Our target is a glutathione S-transferase from a Rhodospirillaceae bacterium.

Here is its sequence: MKLHTSLTSPFGYKCRFAVRVAGLEDRVETVEADTKSEALRALNPLSKVPTLELDDGRVVINSPLIAAYLAEQAGNSDLYPTDKAEKWDVLYLEALADGMIEAGVLVFYESLRPEGEKSPAWVEKQQAKIKMALGVFEAKTKDFGDTPHIGLLSLAAGLSWFDRRDVVGNWHADHPNLSAWLDRFMENDFWID

And here is the starting minibinder: GKILREAKKMTSEQLLDAIRYYKGRPDESTENLQIYETAINVYRRRQYQAGVSVDELRAILAQ

The predicted pose of the binder on its target:
């Protein structure tokens, strides 16, 4: 299978972590993709990364669906708990992290627009979502546990990306437990520099 | 991984030098991209955890 992604995408990192946690490194090749290319558009009509190309030419798009597909291919993996209630807690954390990253991506792309085309009100709405999501994660940090499930993989990919792109400024100041958690989480063997 | 472990051993000034050296060179190799991205991640996190102001850090990194 081929995972098409940019090497800097937060959702790309989420899926690359998921491949390692699922033990699928021998079955999934990471392929650098350009979102402006005809080759990526031919695979994914939305021209987005990550995009998982299967061996039979079928495509899985959207990082939550890619993660779910990888977990099924692995069989018994740490990506999702087997307990139904615990699974929905993990799905909540993934959805919250993904939504926070999406808000961050919108802030980042707005910063690239010409000054006269920027909307401060739009940026404030996205930053408010990020602030609220970070507050929820900070409060939940003590309950994360040691299993690197997809909710934590998404969260770690997003927080690391915020530091690389300076999307939210100093998120560490108000979220000390989350900041310390990320420091420890980056020590995992599956972490990709 | 290895690059992260080495970056954590570097001083903040050494990280900043690496960031400036690799800026404009990340596309020369996958390894150069990983060094740049890791160095800026560790440097920015360290500065923010120490309470450096957003404006000051952005000015430093814009040089």
């Amino acid at each position: 299978m081929k995972l098409h992604t940019s090497l800097t995408s937060p959702f790309g990192y989420k899926c690359r972590f998921a491949v390692r946690v699922a033990g699928l490194e021998d079955r999934v090749e990471t392929v650098e993709a350009d979102t402006k290319s005809e080759a990526l558009r031919a695979l994914n009509p939305l021209s987005k990364v990550p995009t998982l190309e299967l061996d039979d030419g079928r495509v899985v798009i959207n990082s939550p669906l890619i993660a779910a597909y990888l977990a099924e291919q692995a069989g018994n993996s740490d990506l999702y708990p087997t307990d139904k209630a615990e699974k929905w807690d993990v799905l909540y954390l993934e959805a919250l992290a993904d939504g926070m990253i999406e808000a961050g991506v919108l802030v980042f792309y707005e910063s690239l627009r010409p000054e006269g085309e920027k909307s401060p009100a739009w940026v404030e709405k996205q930053q408010a979502k990020i602030k609220m999501a970070l507050g929820v994660f900070e409060a939940k940090t003590k309950d994360f546990g040691d299993t690197p499930h997809i909710g934590l993989l998404s969260l770690a990919a997003g927080l690391s990306w915020f530091d690389r792109r300076d999307v939210v400024g100093n998120w560490h100041a108000d979220h000390p437990n989350l900041s310390a958690w990320l420091d420890r989480f980056m020590e995992n063997d599956f972490w990709i520099d | 991984g290895k690059i992260l472990r080495e970056a954590k051993k570097m001083t903040s000034e050494q990280l900043l030098d690496a960031i400036r050296y690799y800026k404009g060179r990340p596309d020369e190799s996958t390894e150069n991209l990983q060094i740049y991205e890791t160095a800026i991640n560790v440097y920015r996190r360290r500065q923010y955890q120490a309470g450096v102001s957003v404006d000051e850090l952005r000015a430093i990194l814009a040089q």

Every structure and binding effect described here was computed, not measured.

The first variant, R44Q with R45L, was predicted to be a far weaker binder than the starting design, our template. Both arginines sat on the binder's third helix. Arg44 had hydrogen-bonded to the backbone of the target's Asp163 and Arg164, while Arg45 had formed salt bridges with the target's Asp163 and Asp183. The variant could not be placed reliably on the target. Removing positive charge from an acidic patch was the likely trouble, although we cannot divide the blame between the changes.

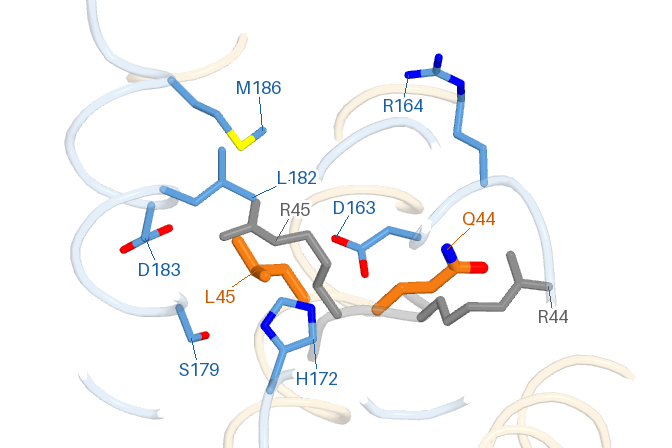
R44Q and R45L near the target's Asp163, Arg164 and Asp183, with old side chains in gray, new ones in orange and target residues in blue. The close-ups each come from a single predicted structure, whose polar contacts are dashed; some don't hold up in repeat predictions, and the text doesn't count them.

The next change, R44D, basically pushed predicted binding steeply downward. Besides its backbone hydrogen bonds, the binder's Arg44 had rested against the target's Asp163 and Asp166, and without it no dependable binding position emerged. Aspartate is short, cannot donate those bonds, and would probably be repelled by such neighbors.

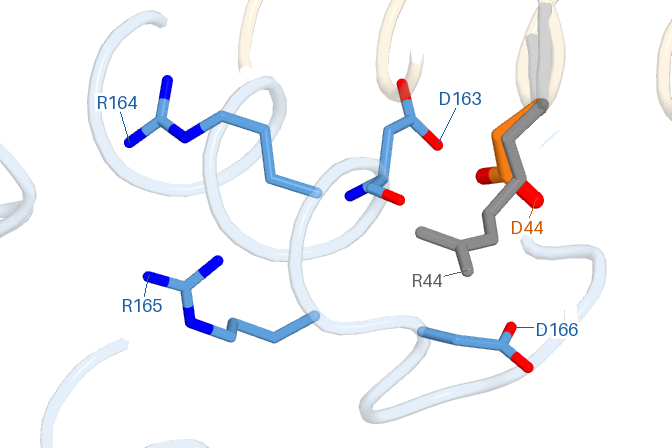
R44D, laid onto the template's pose, with the target's Asp163, Arg164, Arg165 and Asp166.

By the model's reckoning, the variant with Q34L and Y48G was a much weaker binder than the template. On the third helix, Gln34 had only grazed the target's Asp193. Tyr48, however, had hydrogen-bonded to the target's Asp166 and lain against Gly169, Asn170 and His172. The variant found no convincing fit. Glycine removes the whole side chain and tends to loosen a helix, making Y48G the likelier cause.

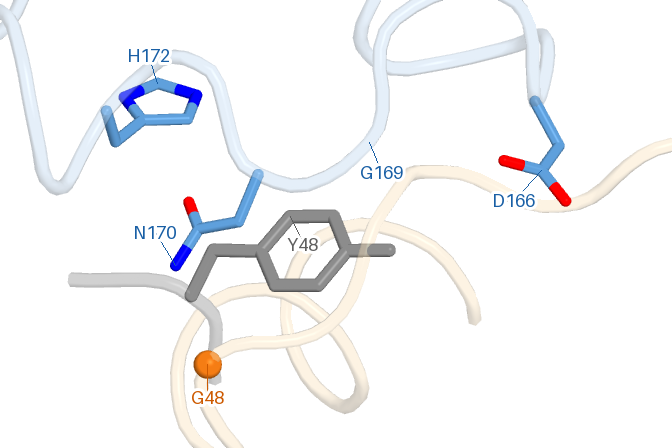
Y48G beside the target's Asp166, Gly169, Asn170 and His172.

Of the two, the template and the E37D variant, the better predicted binder was the variant, by a wide margin. Glu37, on the third helix, had touched the target's Thr8 and Arg164 and formed a salt bridge with Arg165. Asp37 gave up Thr8 and Arg165 and paired its charge with Arg164. The side chain was just one carbon shorter, which apparently suited the arginine it already leaned on. This variant became the template.

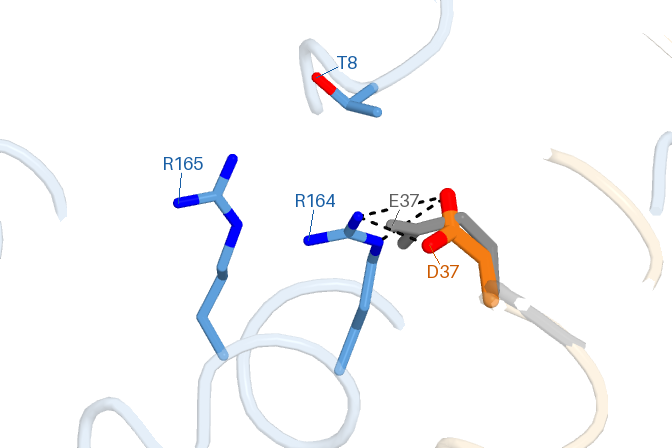
E37D with the target's Thr8, Arg164 and Arg165.

The variant combining R44K and Y48L was computed to be a far weaker binder than this new template. The binder's Lys44 still hydrogen-bonded to the backbone of the target's Asp163, but lost the bond to Arg164 and a salt bridge with Asp166. Leu48 stayed against the target's Asn170 and His172 but let go of Asp166 and Gly169. The binder's Ile3 and Thr30 lost contacts too. Keeping a charge and a hydrophobic group seemed a poor substitute for arginine's forked tip and tyrosine's hydroxyl-bearing ring.

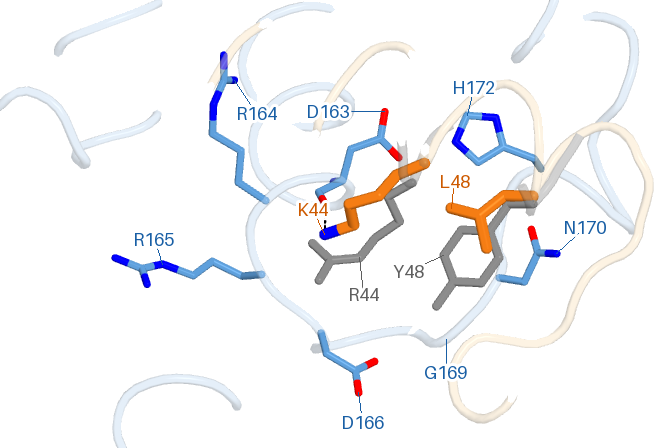
R44K and Y48L among the target's Asp163, Arg164, Asp166, Asn170 and His172.

Basically, T38V together with R44Q drove modelled binding a long way down. Thr38, on the third helix, had merely brushed the target's Asp193, whereas Arg44 had engaged Asp163, Arg164 and Asp166. The variant's placement was too uncertain to read, but suspicion fell on the shorter, uncharged glutamine, in line with the earlier replacements of this arginine.

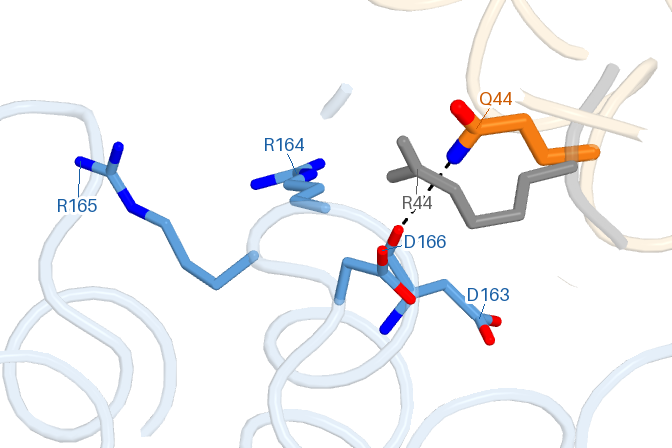
R44Q next to the target's Asp163, Arg164, Arg165 and Asp166.

As the model judged it, the K2R and Y48H variant was a far weaker binder than the template. Lys2, on the binder's first helix, had hardly met the target's Asp193. With no trustworthy complex to inspect, we can only infer that histidine was too short to stand in for Tyr48's hydroxyl at the target's Asp166.

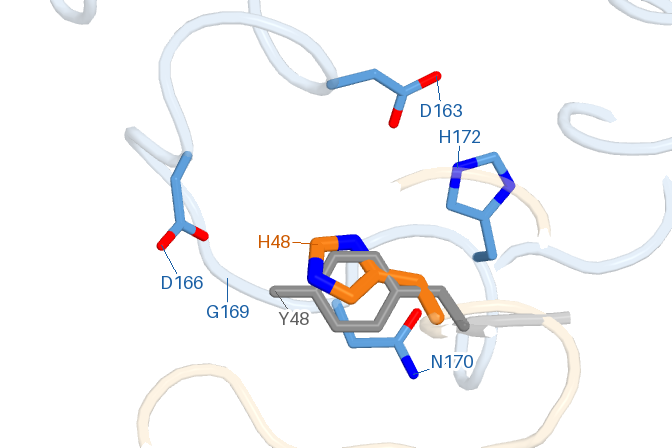
Y48H with the target's Asp166, Gly169, Asn170 and His172.

Between the template and a variant pairing I3Y with Y48H, the better predicted binder was the template. On the first helix, Tyr3 did what isoleucine had done, lying against the target's Asp193 and bonding to it through the backbone. The binder's His48 kept the target's Asn170 and His172 but lost Asp166 and Gly169, and Thr30 slipped off the target's Leu7. That supported the idea that histidine lacked reach, though it left unexplained why this setback was milder than the previous one.

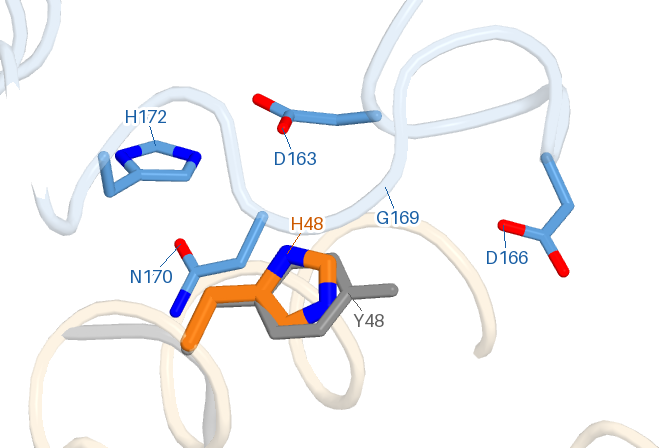
Y48H in the I3Y variant, near the target's Asp166, Asn170 and His172.

The Y48L and R58W variant was expected to be a much weaker binder than the template. Both binder positions had held the target's Asp166, Tyr48 by a hydrogen bond and Arg58, from the fourth helix, by a salt bridge. The variant settled into no clear arrangement, plausibly because hydrophobic side chains made poor company for that carboxylate.

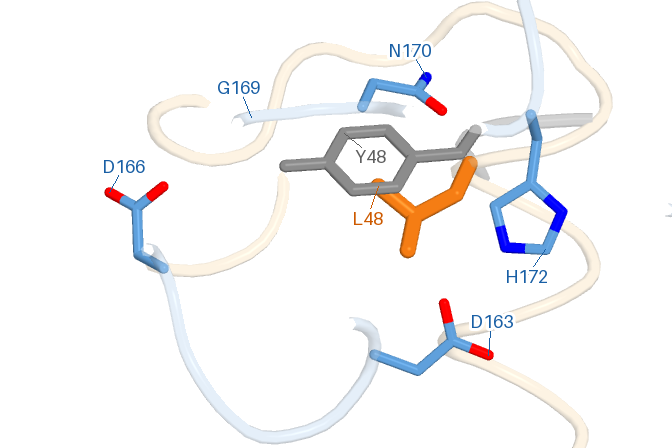
Y48L alongside the target's Asp166, Gly169, Asn170 and His172.

In essence, N41D with Q49N sent predicted binding sharply downward. On the third helix, Asn41 had hydrogen-bonded to the target's Ser160 and touched Arg164. Asp41 instead put a negative charge close to the target's Asp163. Gln49 had reached the target's His172, Ser179 and Asp183, but Asn49 held nothing consistently, and the binder's Arg44 and Tyr48 also lost some contacts. Repulsion and lost reach may both have contributed.

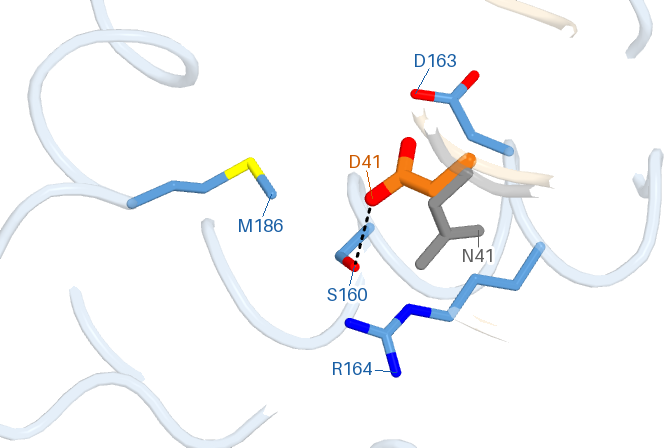
N41D near the target's Ser160, Asp163 and Arg164.

By the model's estimate, the variant carrying R45Y and Y48K bound far more weakly than the template. The binder's Arg45 had bridged the target's Asp163 and Asp183 while lying along His172 and Leu182. Tyrosine could not supply that charge, and lysine lacked the flat ring of Tyr48. Either loss might explain why no reliable complex appeared.

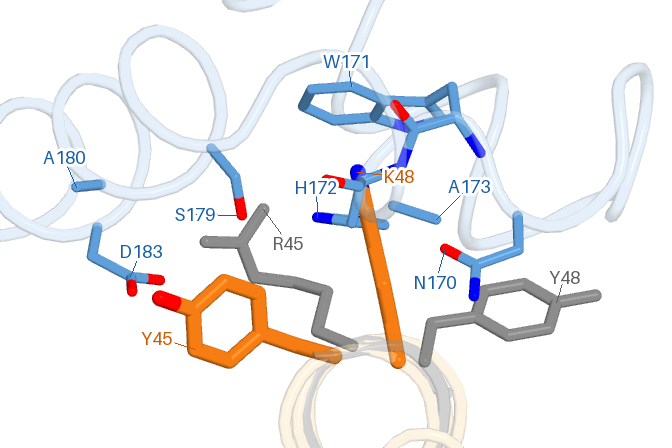
R45Y and Y48K, laid onto the template's pose, with the target's Asn170, His172, Ser179 and Asp183.

Of the template and the variant with N41Y and Y48Q, the better binder in the calculations was the template, by far. The binder's Asn41 had fitted beside the target's Ser160 and Arg164, where a rigid ring may have been too bulky. Glutamine probably could not cover the target's loop around Gly169 as Tyr48 had. These remain guesses, since the variant's position was unresolved.

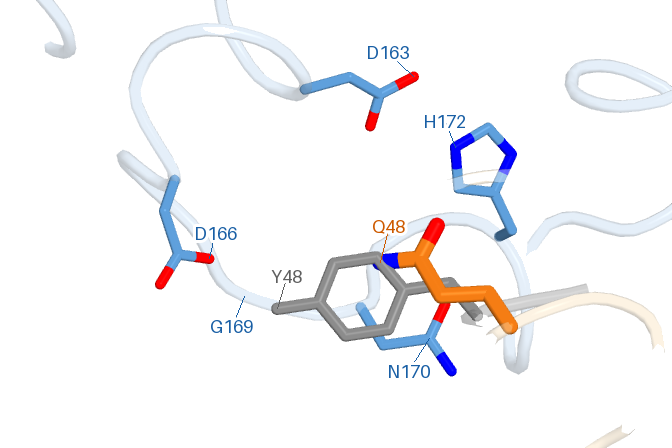
Y48Q beside the target's Asp166, Gly169, Asn170 and His172.

The P26K and V52K variant was predicted to be a far weaker binder than the template. Both positions lay in binder loops, without lasting contact with the target. Lys26 still had none, Lys52 gained a backbone hydrogen bond to the target's Asn170, and the binder's Val54 came to rest on the target's Gly169. The contacts did not explain this result.

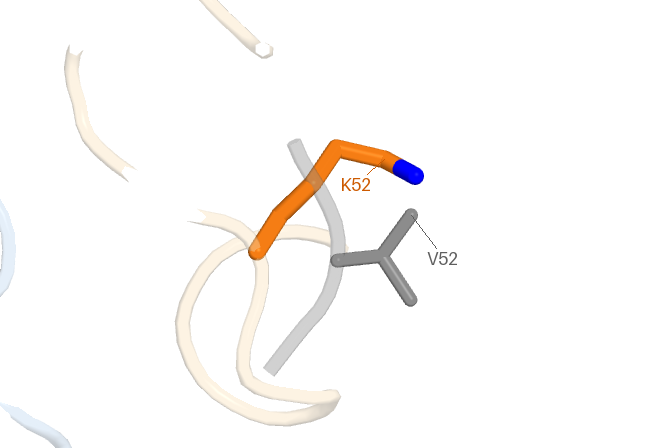
V52K, with no target residue close enough to be drawn.

Basically, Q34M with N41K pushed computed binding upward. On the third helix, Met34 settled against the target's Asp193, which glutamine had only skimmed. Lys41 kept the hydrogen bond to the target's Ser160 and the contact with Arg164, and now touched Asp163 as well. The binder's Arg45 also picked up the target's Met186. A flexible, positive side chain plausibly suited this spot better than aspartate or tyrosine had, though methionine may share the credit. Both changes went into the template.

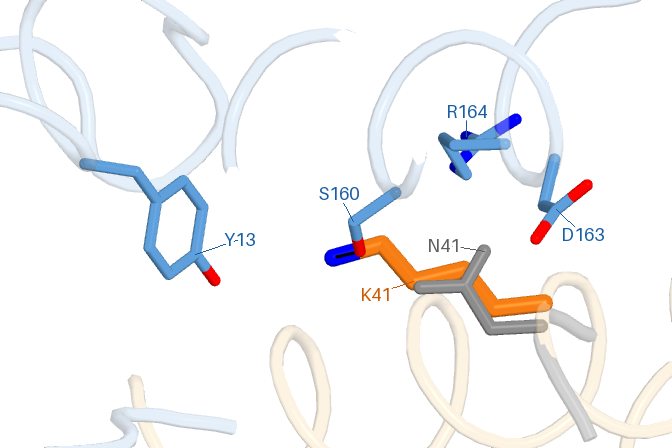
N41K among the target's Tyr13, Ser160, Asp163 and Arg164.

By the model's reckoning, the Q49N variant was a far weaker binder than that updated template. The binder's Gln49 had leaned on the target's His172 and hydrogen-bonded to Ser179 and Asp183. With asparagine, no credible fit was found. Here the change stood alone, and it offered the same amide on a shorter stalk, so reach was very likely what mattered.

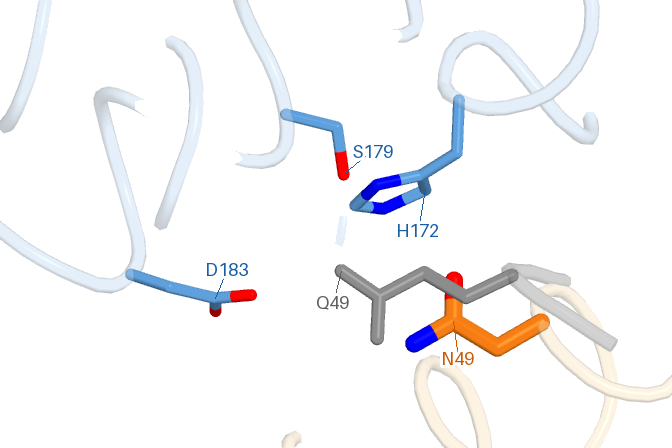
Q49N with the target's His172, Ser179 and Asp183.

Of the two, the template and the variant with L4R and T38N, the better predicted binder was the variant. On the first helix, Arg4 kept leucine's backbone hydrogen bond to the target's Asp193, and added contact with Met186 and a salt bridge to Glu187. The binder's Lys8 paired with that glutamate too. On the third helix, Asn38 sat against the target's Asp193, which threonine had scarcely reached. Better charge pairing was a reasonable explanation, but neither change was tested alone. Both were carried forward.

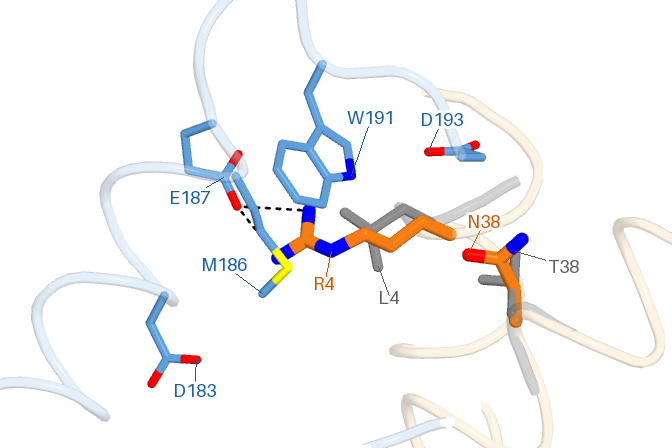
L4R and T38N near the target's Met186, Glu187 and Asp193.

The K2R variant was about the same as the template in predicted binding. The binder's Lys2 had only glanced off the target's Asp193, and Arg2 bonded to it through the backbone. Exchanging one positive side chain for another at the edge of the interface seemed to matter little, which also pointed to Y48H as the problem when the two were paired. The template stayed as it was.

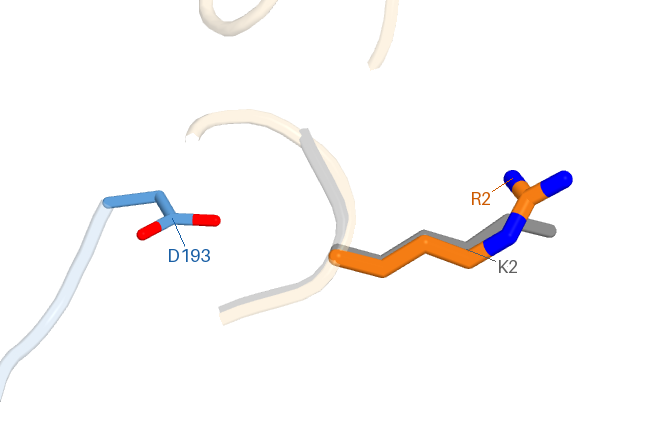
K2R beside the target's Asp193.

So the best design overall carried L4R, Q34M, E37D, T38N and N41K. It was predicted to bind far better than the starting design, with a confidently modelled interface.

Here is its sequence: GKIRREAKKMTSEQLLDAIRYYKGRPDESTENLMIYDNAIKVYRRRQYQAGVSVDELRAILAQ

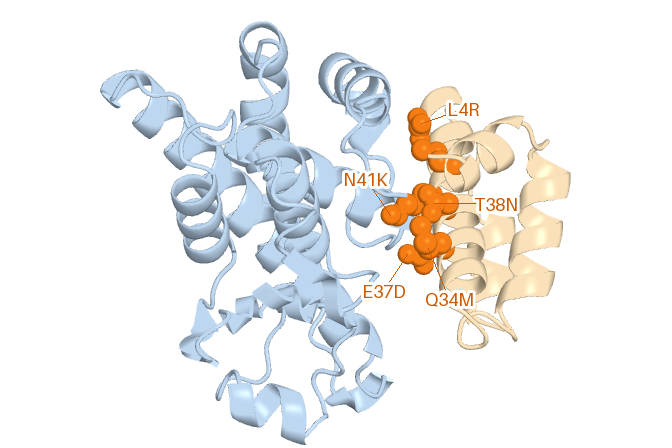
The whole final complex, with the target in pale blue, the binder in pale orange and the side chains that differ from the start as orange spheres.

What, then, does this target want from a binder? The predictions favored an interface carried by the third helix, with long, positive or hydrogen-bonding side chains facing a largely acidic surface. That meant Arg44 for the target's backbone at Asp163 and Arg164, Arg45 for its Asp163 and Asp183, Tyr48 for its stretch from Asp166 to His172, and Gln49 for its Serup179 and Asp183. Single changes supported Arg44 and Gln49, while the case for Arg45 and Tyr48 rested on paired ones. The clearest gain came from a short acid at binder position 37, facing the target's Arg164. The predictions also favored the binder's Lys41 with Met34, and Arg4 with Asn38, pairs that brought positive charge toward the target's Asp163 and Glu187.

They disfavored variants with an acid at binder position 41 or 44, a shorter amide at 49, or any tested replacement for Arg44, Arg45 or Tyr48, as well as lysines placed together at 26 and 52. Above all, they favored matching length as carefully as charge: removing one carbon greatly helped predicted binding at position 37 and greatly hurt it at position 49.